# Fitting a minibinder to an Alteromonadales orphan protein

The starting design is a 64-residue minibinder that lays its second and third helices against a mostly helical surface of an orphan protein from Alteromonadales.

Target sequence, possibly one domain of the protein: MLVAHYIDAALNVAKNFEQLDNPLLQEYYLRRTHHEIINKMCDPLTHNAIRKQCLHQLHKPLLALKRFYISHNSRAKFLLLEREARILSHEFNPF

Starting design: MSLYDVEQAIQSAIESASDSGEKGELFTRISRLIREALESGDIDLDEAEELADRNFDEIVRALA

Predicted complex (target, then binder):
Amino acid sequence: MLVAHYIDAALNVAKNFEQLDNPLLQEYYLRRTHHEIINKMCDPLTHNAIRKQCLHQLHKPLLALKRFYISHNSRAKFLLLEREARILSHEFNPF
Amino acid sequence: MSLYDVEQAIQSAIESASDSGEKGELFTRISRLIREALESGDIDLDEAEELADRNFDEIVRALA
Repeated sequence: MLVAHYIDAALNVAKNFEQLDNPLLQEYYLRRTHHEIINKMCDPLTHNAIRKQCLHQLHKPLLALKRFYISHNSRAKFLLLEREARILSHEFNPF
Repeated sequence: MSLYDVEQAIQSAIESASDSGEKGELFTRISRLIREALESGDIDLDEAEELADRNFDEIVRALA
């Protein structure tokens, strides 16, 4: 299964909870998707081709988290996640 | 309703959505189950996150 397909499906789950006005589950699935891609990118047992795919898709959950946190007046939560992702993507760059 | 009962209801909702192909009903059922359990005090926020985490891959694959 392509990483892009999995990430798109996971973000669509969060979109469903957004449509149901369930911000608790919306936030959870957005963060869980973000952490899943980060964990795979940083795992030394992950095949390098998969880690490259994770890096290419990293912006998708981050953009969705940005929209969510700004609309909920929680910009600081987003900036923390963006900073962490930038540090980890630089440290574990598979290229 | 106990944490176990809520999880069984979520599993039942996932199975029903897989059988019928009606994915929108899945998210409605999950949203209601967790919201009602939180409001009643049957589960707390940590337990709600655990329920979502245990079922994450199954729910994502239902849309895949």

The binder's helix 2 meets the target around F17 and N22, while helix 3 runs from the target's L24, past Y28 and R32, to Y6 and V13. Numbered positions always refer to the binder. Nothing here is measured: the structures and the effects on binding are a prediction model's presumably reasonable guesses.

## Helix 2 and the ends of the chain

What happens with F to V at position 27, together with A to L at position 64? The phenylalanine rests against the target's V13, N16 and F17, while the terminal alanine grazes its H5 and A9.

The pair is expected to hurt badly, so the starting design remains the working design. Valine keeps the same neighbors and leucine meets the target's H5, but position 30 loses the target's F17, and the hold on its Y28 loosens. Valine may be too short here, though either change could be responsible.

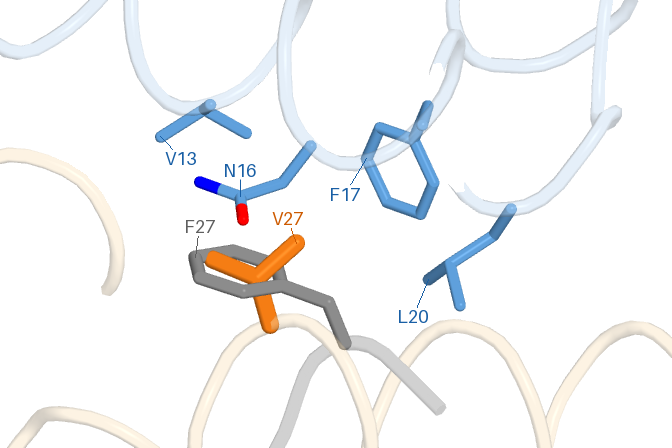
F to V at position 27, with the old side chain gray, the new one orange, and the target's V13, N16, F17 and L20 blue. Each close-up shows one of several predicted models, with close polar atoms joined by dashes; the text follows the consensus of the predictions, so the two can differ.

Does E to N at position 7 matter? This glutamate sits on helix 1 and has no lasting contact with the target.

The change is expected to help, and it enters the working design. Asparagine makes no lasting contact either, although a backbone hydrogen bond appears between position 52 and the target's Y29. The contacts offer no direct explanation for the gain.

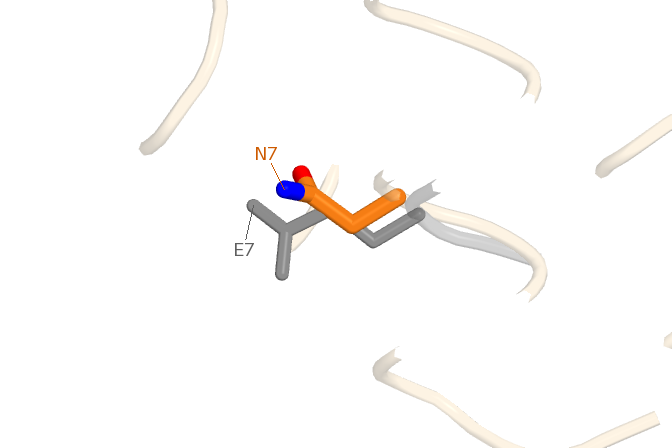
E to N at position 7, with no target residue near enough to draw.

What about A to W at position 64, where the alanine now touches the target's M1?

Predicted binding hardly moves, and alanine stays. Tryptophan lies against the target's H5 and Y6, but contacts made from a potentially mobile chain end may be worth little.

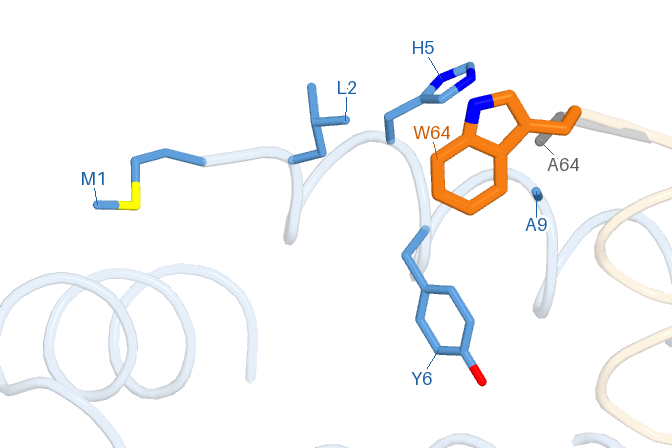
A to W at position 64, near the target's M1, H5, Y6 and A9.

## Along helix 3

How does the design fare with I to T at position 59, where isoleucine leans on the target's V13?

Threonine is expected to help and is carried forward. It touches both V13 and Y29 of the target, while the backbone hydrogen bond at position 52 disappears. A smaller, partly polar side chain may sit more comfortably beside the tyrosine, although it forms no hydrogen bond in the model.

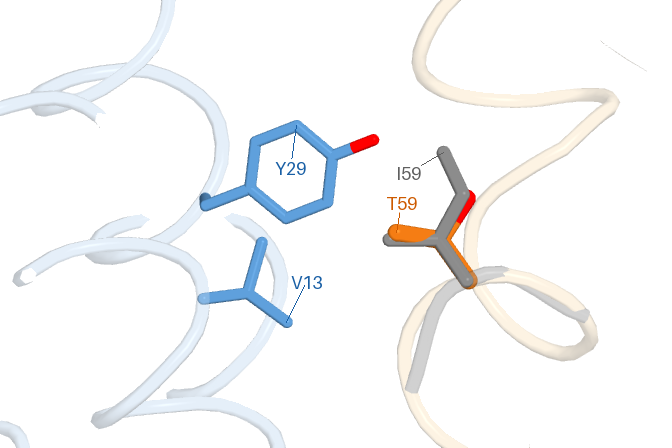
I to T at position 59, beside the target's V13 and Y29.

Suppose we combine V to F at position 60 with L to V at position 63: what follows? The original valine nestles among the target's Y6, A9 and A10, and the leucine covers its N12 and V13.

This is expected to hurt severely, and neither change is kept. The model cannot place the binder reliably, so there are no new contacts to interpret. Alanines let helices approach closely, and a phenyl ring could wedge them apart, but this design does not separate the two changes.

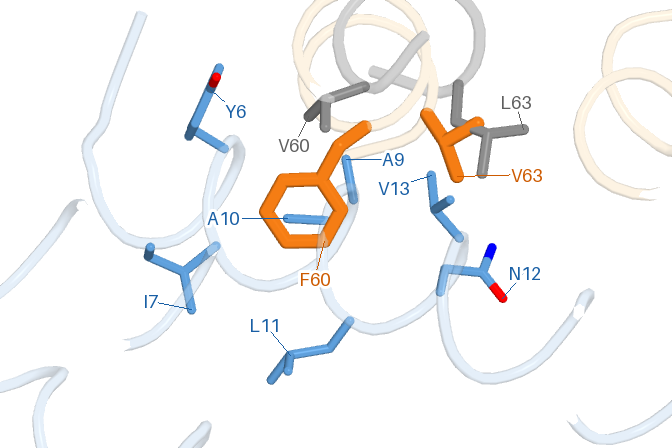
V to F at position 60 and L to V at position 63, overlaid on the earlier pose near the target's Y6, A9, A10, N12 and V13.

What would you predict for F to R at position 56? The ring lies among the target's Y6, Y29 and R32.

Arginine is expected to hurt a great deal, so phenylalanine remains. The new side chain touches the target's Y29 and R32, hydrogen-bonds to its Y6 and forms a salt bridge with its E36. Yet it also brings positive charge close to R32, and position 57 loses its hydrogen bond to Y6. Repulsion and lost aromatic packing probably outweigh the new polar contacts.

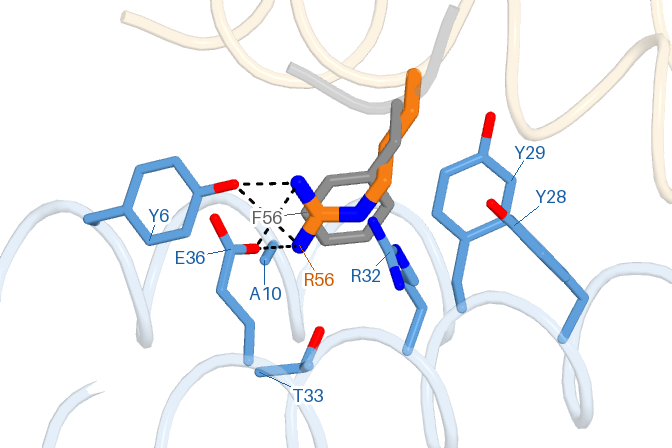
F to R at position 56, among the target's Y6, Y29, R32 and E36.

And L to R at position 45, where leucine contacts the target's L24?

No real difference is expected, and the working design keeps leucine. Arginine still rests on the target's L24, which suggests that its long carbon stem can stand in for a hydrophobic side chain.

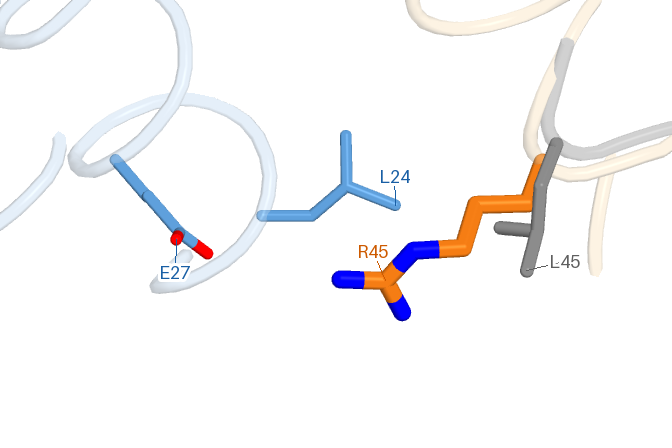
L to R at position 45, near the target's L24 and E27.

Where does R to M at position 61 lead, given that the arginine only brushes the target's Y6?

It is expected neither to help nor to hurt, and is left out. Methionine settles against the target's M1 and Y6, perhaps too near the edge of the interface to matter.

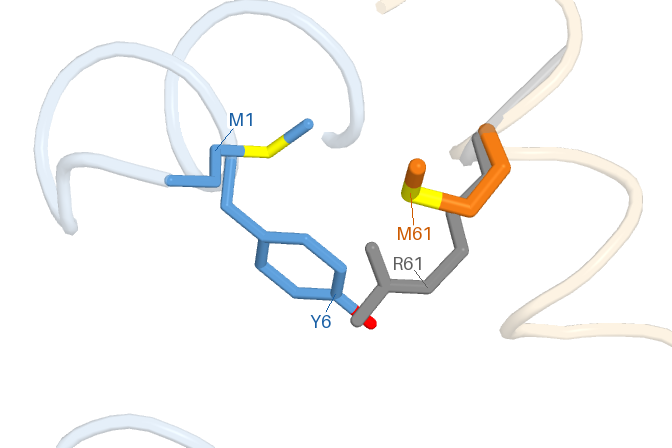
R to M at position 61, beside the target's M1 and Y6.

## Opposite the target's Y28 and R32

What comes of E to D at position 49 with D to S at position 53? The glutamate lies along the target's Y28. The original aspartate touches that tyrosine too, hydrogen-bonds to it through backbone and side chain, and forms a salt bridge with the target's R32.

Together they are expected to hurt, and both are dropped. The shorter side chains only skim their partners, and the hydrogen bonds and salt bridge are gone. Lost reach is a plausible cause, at either position or both.

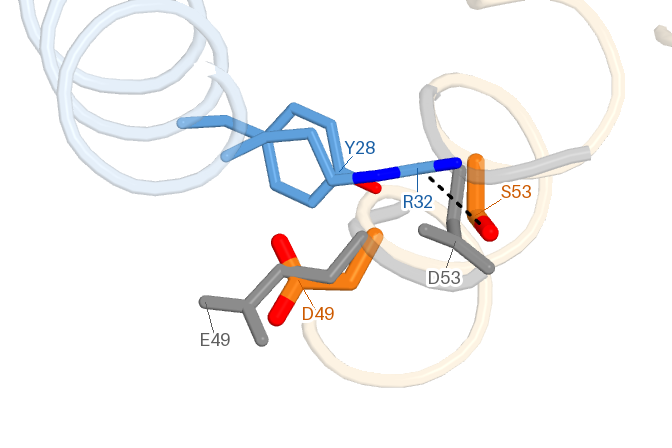
E to D at position 49 and D to S at position 53, facing the target's Y28 and R32.

What if the only change is D to I at position 53, replacing that same partner of the target's Y28 and R32?

Isoleucine is expected to hurt greatly, so aspartate stays. Only a glancing contact with the target's R32 remains. A hydrocarbon side chain can neither accept a hydrogen bond nor pair with a charge, so the aspartate's polar chemistry appears to be what counts.

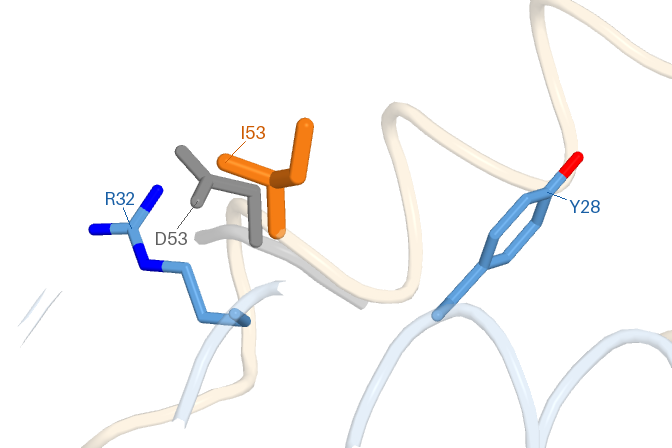
D to I at position 53, facing the target's Y28 and R32.

## The far end of helix 3

How much rides on L to A at position 63, where leucine meets the target's N12 and V13?

Predicted binding is about the same, and the working design is unchanged. Alanine makes only faint contact with the target's A9, N12 and V13, so the leucine's packing seems dispensable.

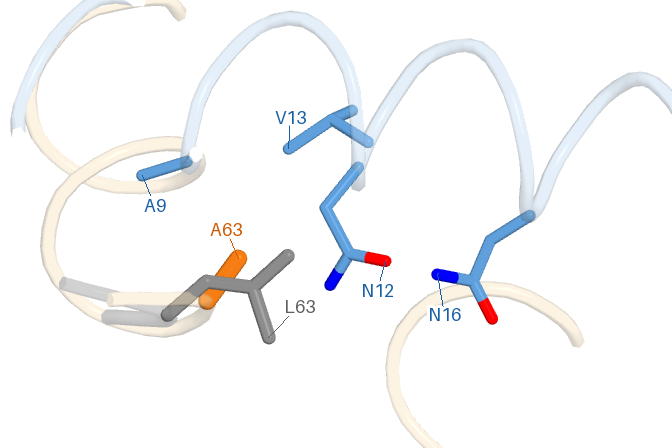
L to A at position 63, near the target's A9, N12, V13 and N16.

One turn back, what does V to I at position 60 do? Valine sits against the target's Y6, A9 and A10.

This small addition is expected to hurt sharply and is rejected. Isoleucine has the same partners, but the binder's F56 loses contact with the target's Y6. The site probably has no room for an extra carbon, which also fits the earlier design with phenylalanine here.

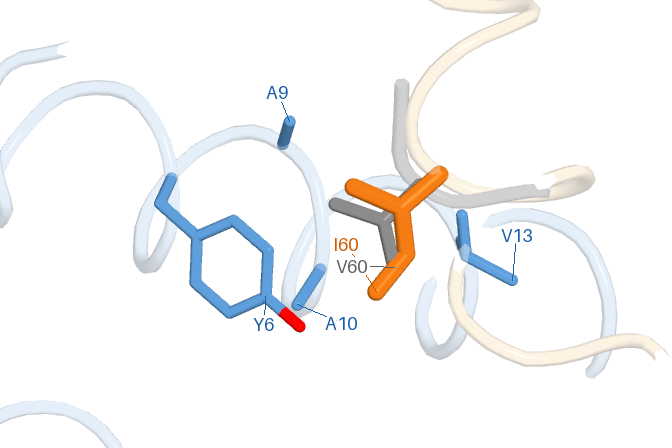
V to I at position 60, against the target's Y6, A9, A10 and V13.

## Across helices 2 and 3

What should we expect from F to L at position 27 with L to R at position 45? The phenylalanine contacts the target's V13, N16 and F17, and the original leucine its L24.

The combination is expected to help and becomes the working design. Both new residues keep those partners, and arginine adds a salt bridge to the target's E27. Position 48 gains the target's L24, while positions 30, 59 and 63 ease away from its F17, V13 and N12, respectively. Since arginine alone makes no difference, leucine seems to matter, by itself or by letting the binder settle where the salt bridge can form.

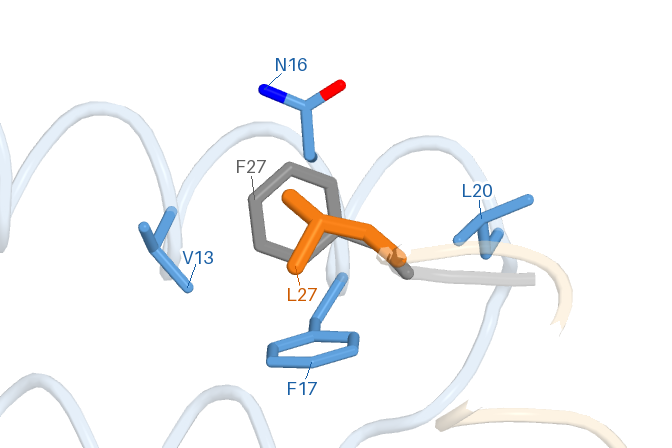
F to L at position 27, beside the target's V13, N16, F17 and L20.

How about E to V at position 49 and T to Y at position 59? Glutamate rests on the target's Y28, and threonine now just grazes its V13 and Y29.

These changes are expected to hurt heavily, and neither survives. Valine keeps the target's Y28, and both the new tyrosine and position 52 touch its Y29. However, positions 45 and 48 let go of the target's L24, and the salt bridge to its E27 breaks. One or both changes may tilt helix 3.

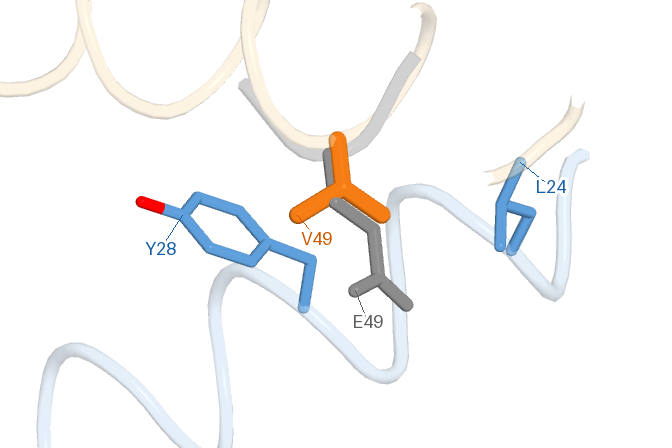
E to V at position 49, near the target's L24 and Y28.

What results from S to A at position 31 with T to I at position 59? Serine touches the target's F17 and hydrogen-bonds to its N22, while threonine sits loosely by its V13 and Y29.

The pair is expected to hurt and is set aside. Alanine retains the target's F17 without the hydrogen bond, isoleucine presses on its V13 and Y29, and position 48 loses its L24. The missing bond may contribute, as may undoing the earlier move to threonine.

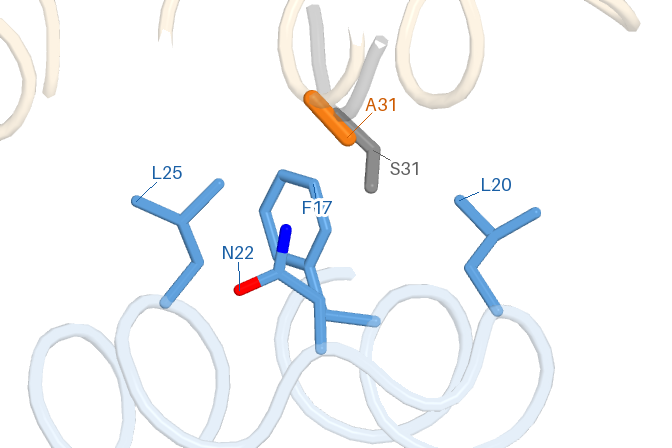
S to A at position 31, among the target's F17, L20, N22 and L25.

What is the effect of A to Y at position 52, where alanine lies against the target's Y28?

Tyrosine is expected to hurt severely, so alanine remains. No trustworthy bound arrangement emerges. The helices probably pass too close here to admit a large ring.

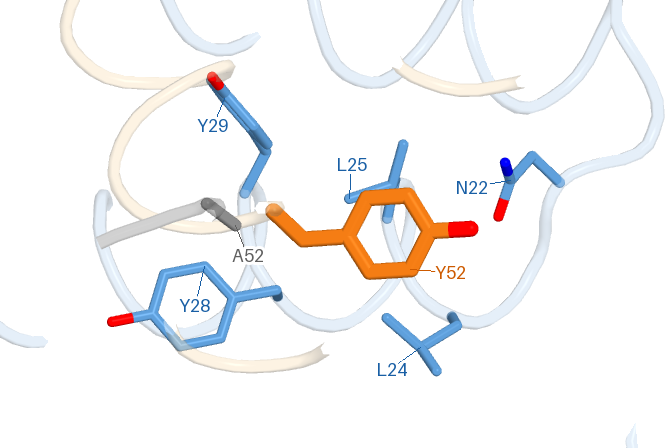
A to Y at position 52, overlaid on the earlier pose near the target's L24, L25, Y28 and Y29.

How does S to M at position 31 play out alongside R to M at position 61? Serine contacts the target's F17 and bonds to its N22, while arginine lightly touches its M1 and Y6.

The changes are expected to hurt, and the working design stands. Methionine at position 31 spreads over the target's F17, L20, N22 and L25 but gives up the hydrogen bond, and the other methionine meets its Y6. Position 52 gains the target's Y29, while positions 48 and 63 lose its L24 and V13. Because the change at position 61 is neutral in an earlier design, losing serine is the likelier cause.

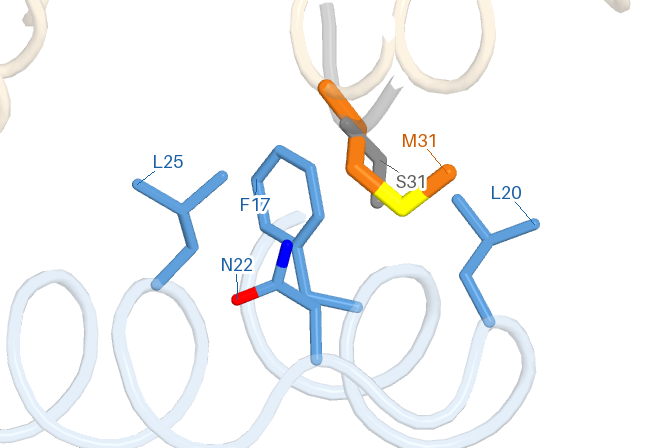
S to M at position 31, among the target's F17, L20, N22 and L25.

What do R to Y at position 35 and F to Y at position 56 bring? Arginine skims the target's L20, D21 and N22, and phenylalanine lies among its Y6, Y29 and R32.

They are expected to hurt badly, and neither is adopted. Position 35 is left without a stable contact. Tyrosine at position 56 keeps the ring's partners and hydrogen-bonds to the target's Y6 and T33, but position 57 loses its bond to Y6 and position 49 leaves the target's Y28. The added hydroxyl may disturb a snug arrangement, though the change at position 35 could share the blame.

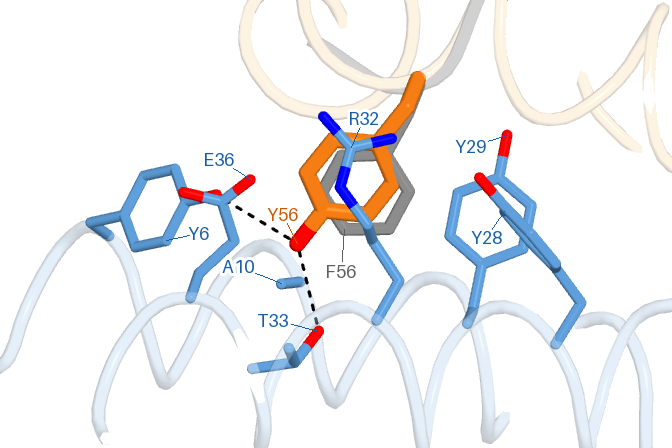
F to Y at position 56, among the target's Y6, Y29, R32 and T33.

## The whole interface

The best design carries E to N at position 7, F to L at position 27, L to R at position 45 and I to T at position 59. Together these are expected to help greatly relative to the start, and the interface is modelled with confidence.

Final design: MSLYDVNQAIQSAIESASDSGEKGELLTRISRLIREALESGDIDRDEAEELADRNFDETVRALA

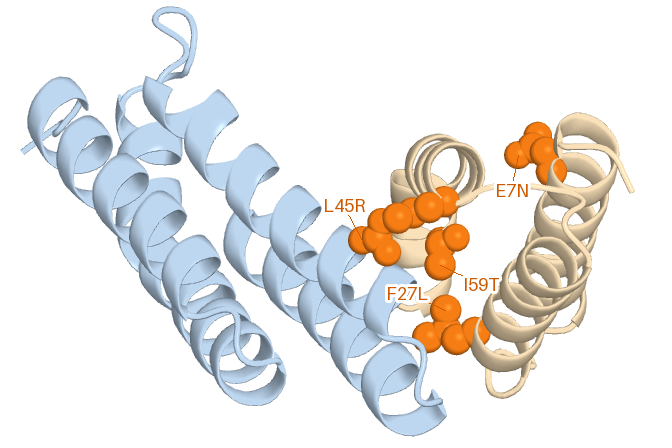
The final complex, with the target pale blue, the binder pale orange, and side chains that differ from the start as orange spheres.

So what does this target want? The predictions favor a closely fitted helix 3: phenylalanine at position 56 among the target's Y6, Y29 and R32, valine at position 60 against its A9 and A10, and alanine at position 52 beside its Y28. Polar partners frame this core, with aspartate at position 53 engaging the target's Y28 and R32, and aspartate at position 57 bonding to its Y6.

On helix 2, they favor leucine at position 27 against the target's V13 and F17, and serine at position 31 bonding to its N22, though both lessons come from paired changes. Arginine at position 45 reaches the target's E27 in the company of that leucine. Threonine is preferred to isoleucine at position 59, and asparagine to glutamate at position 7, away from the interface.

The predictions argue against extra bulk at positions 52 and 60, positive charge at position 56, and a hydrophobic replacement at position 53. Single changes at positions 61, 63 and 64 matter little, so added contact at that edge appears less valuable than preserving the central fit.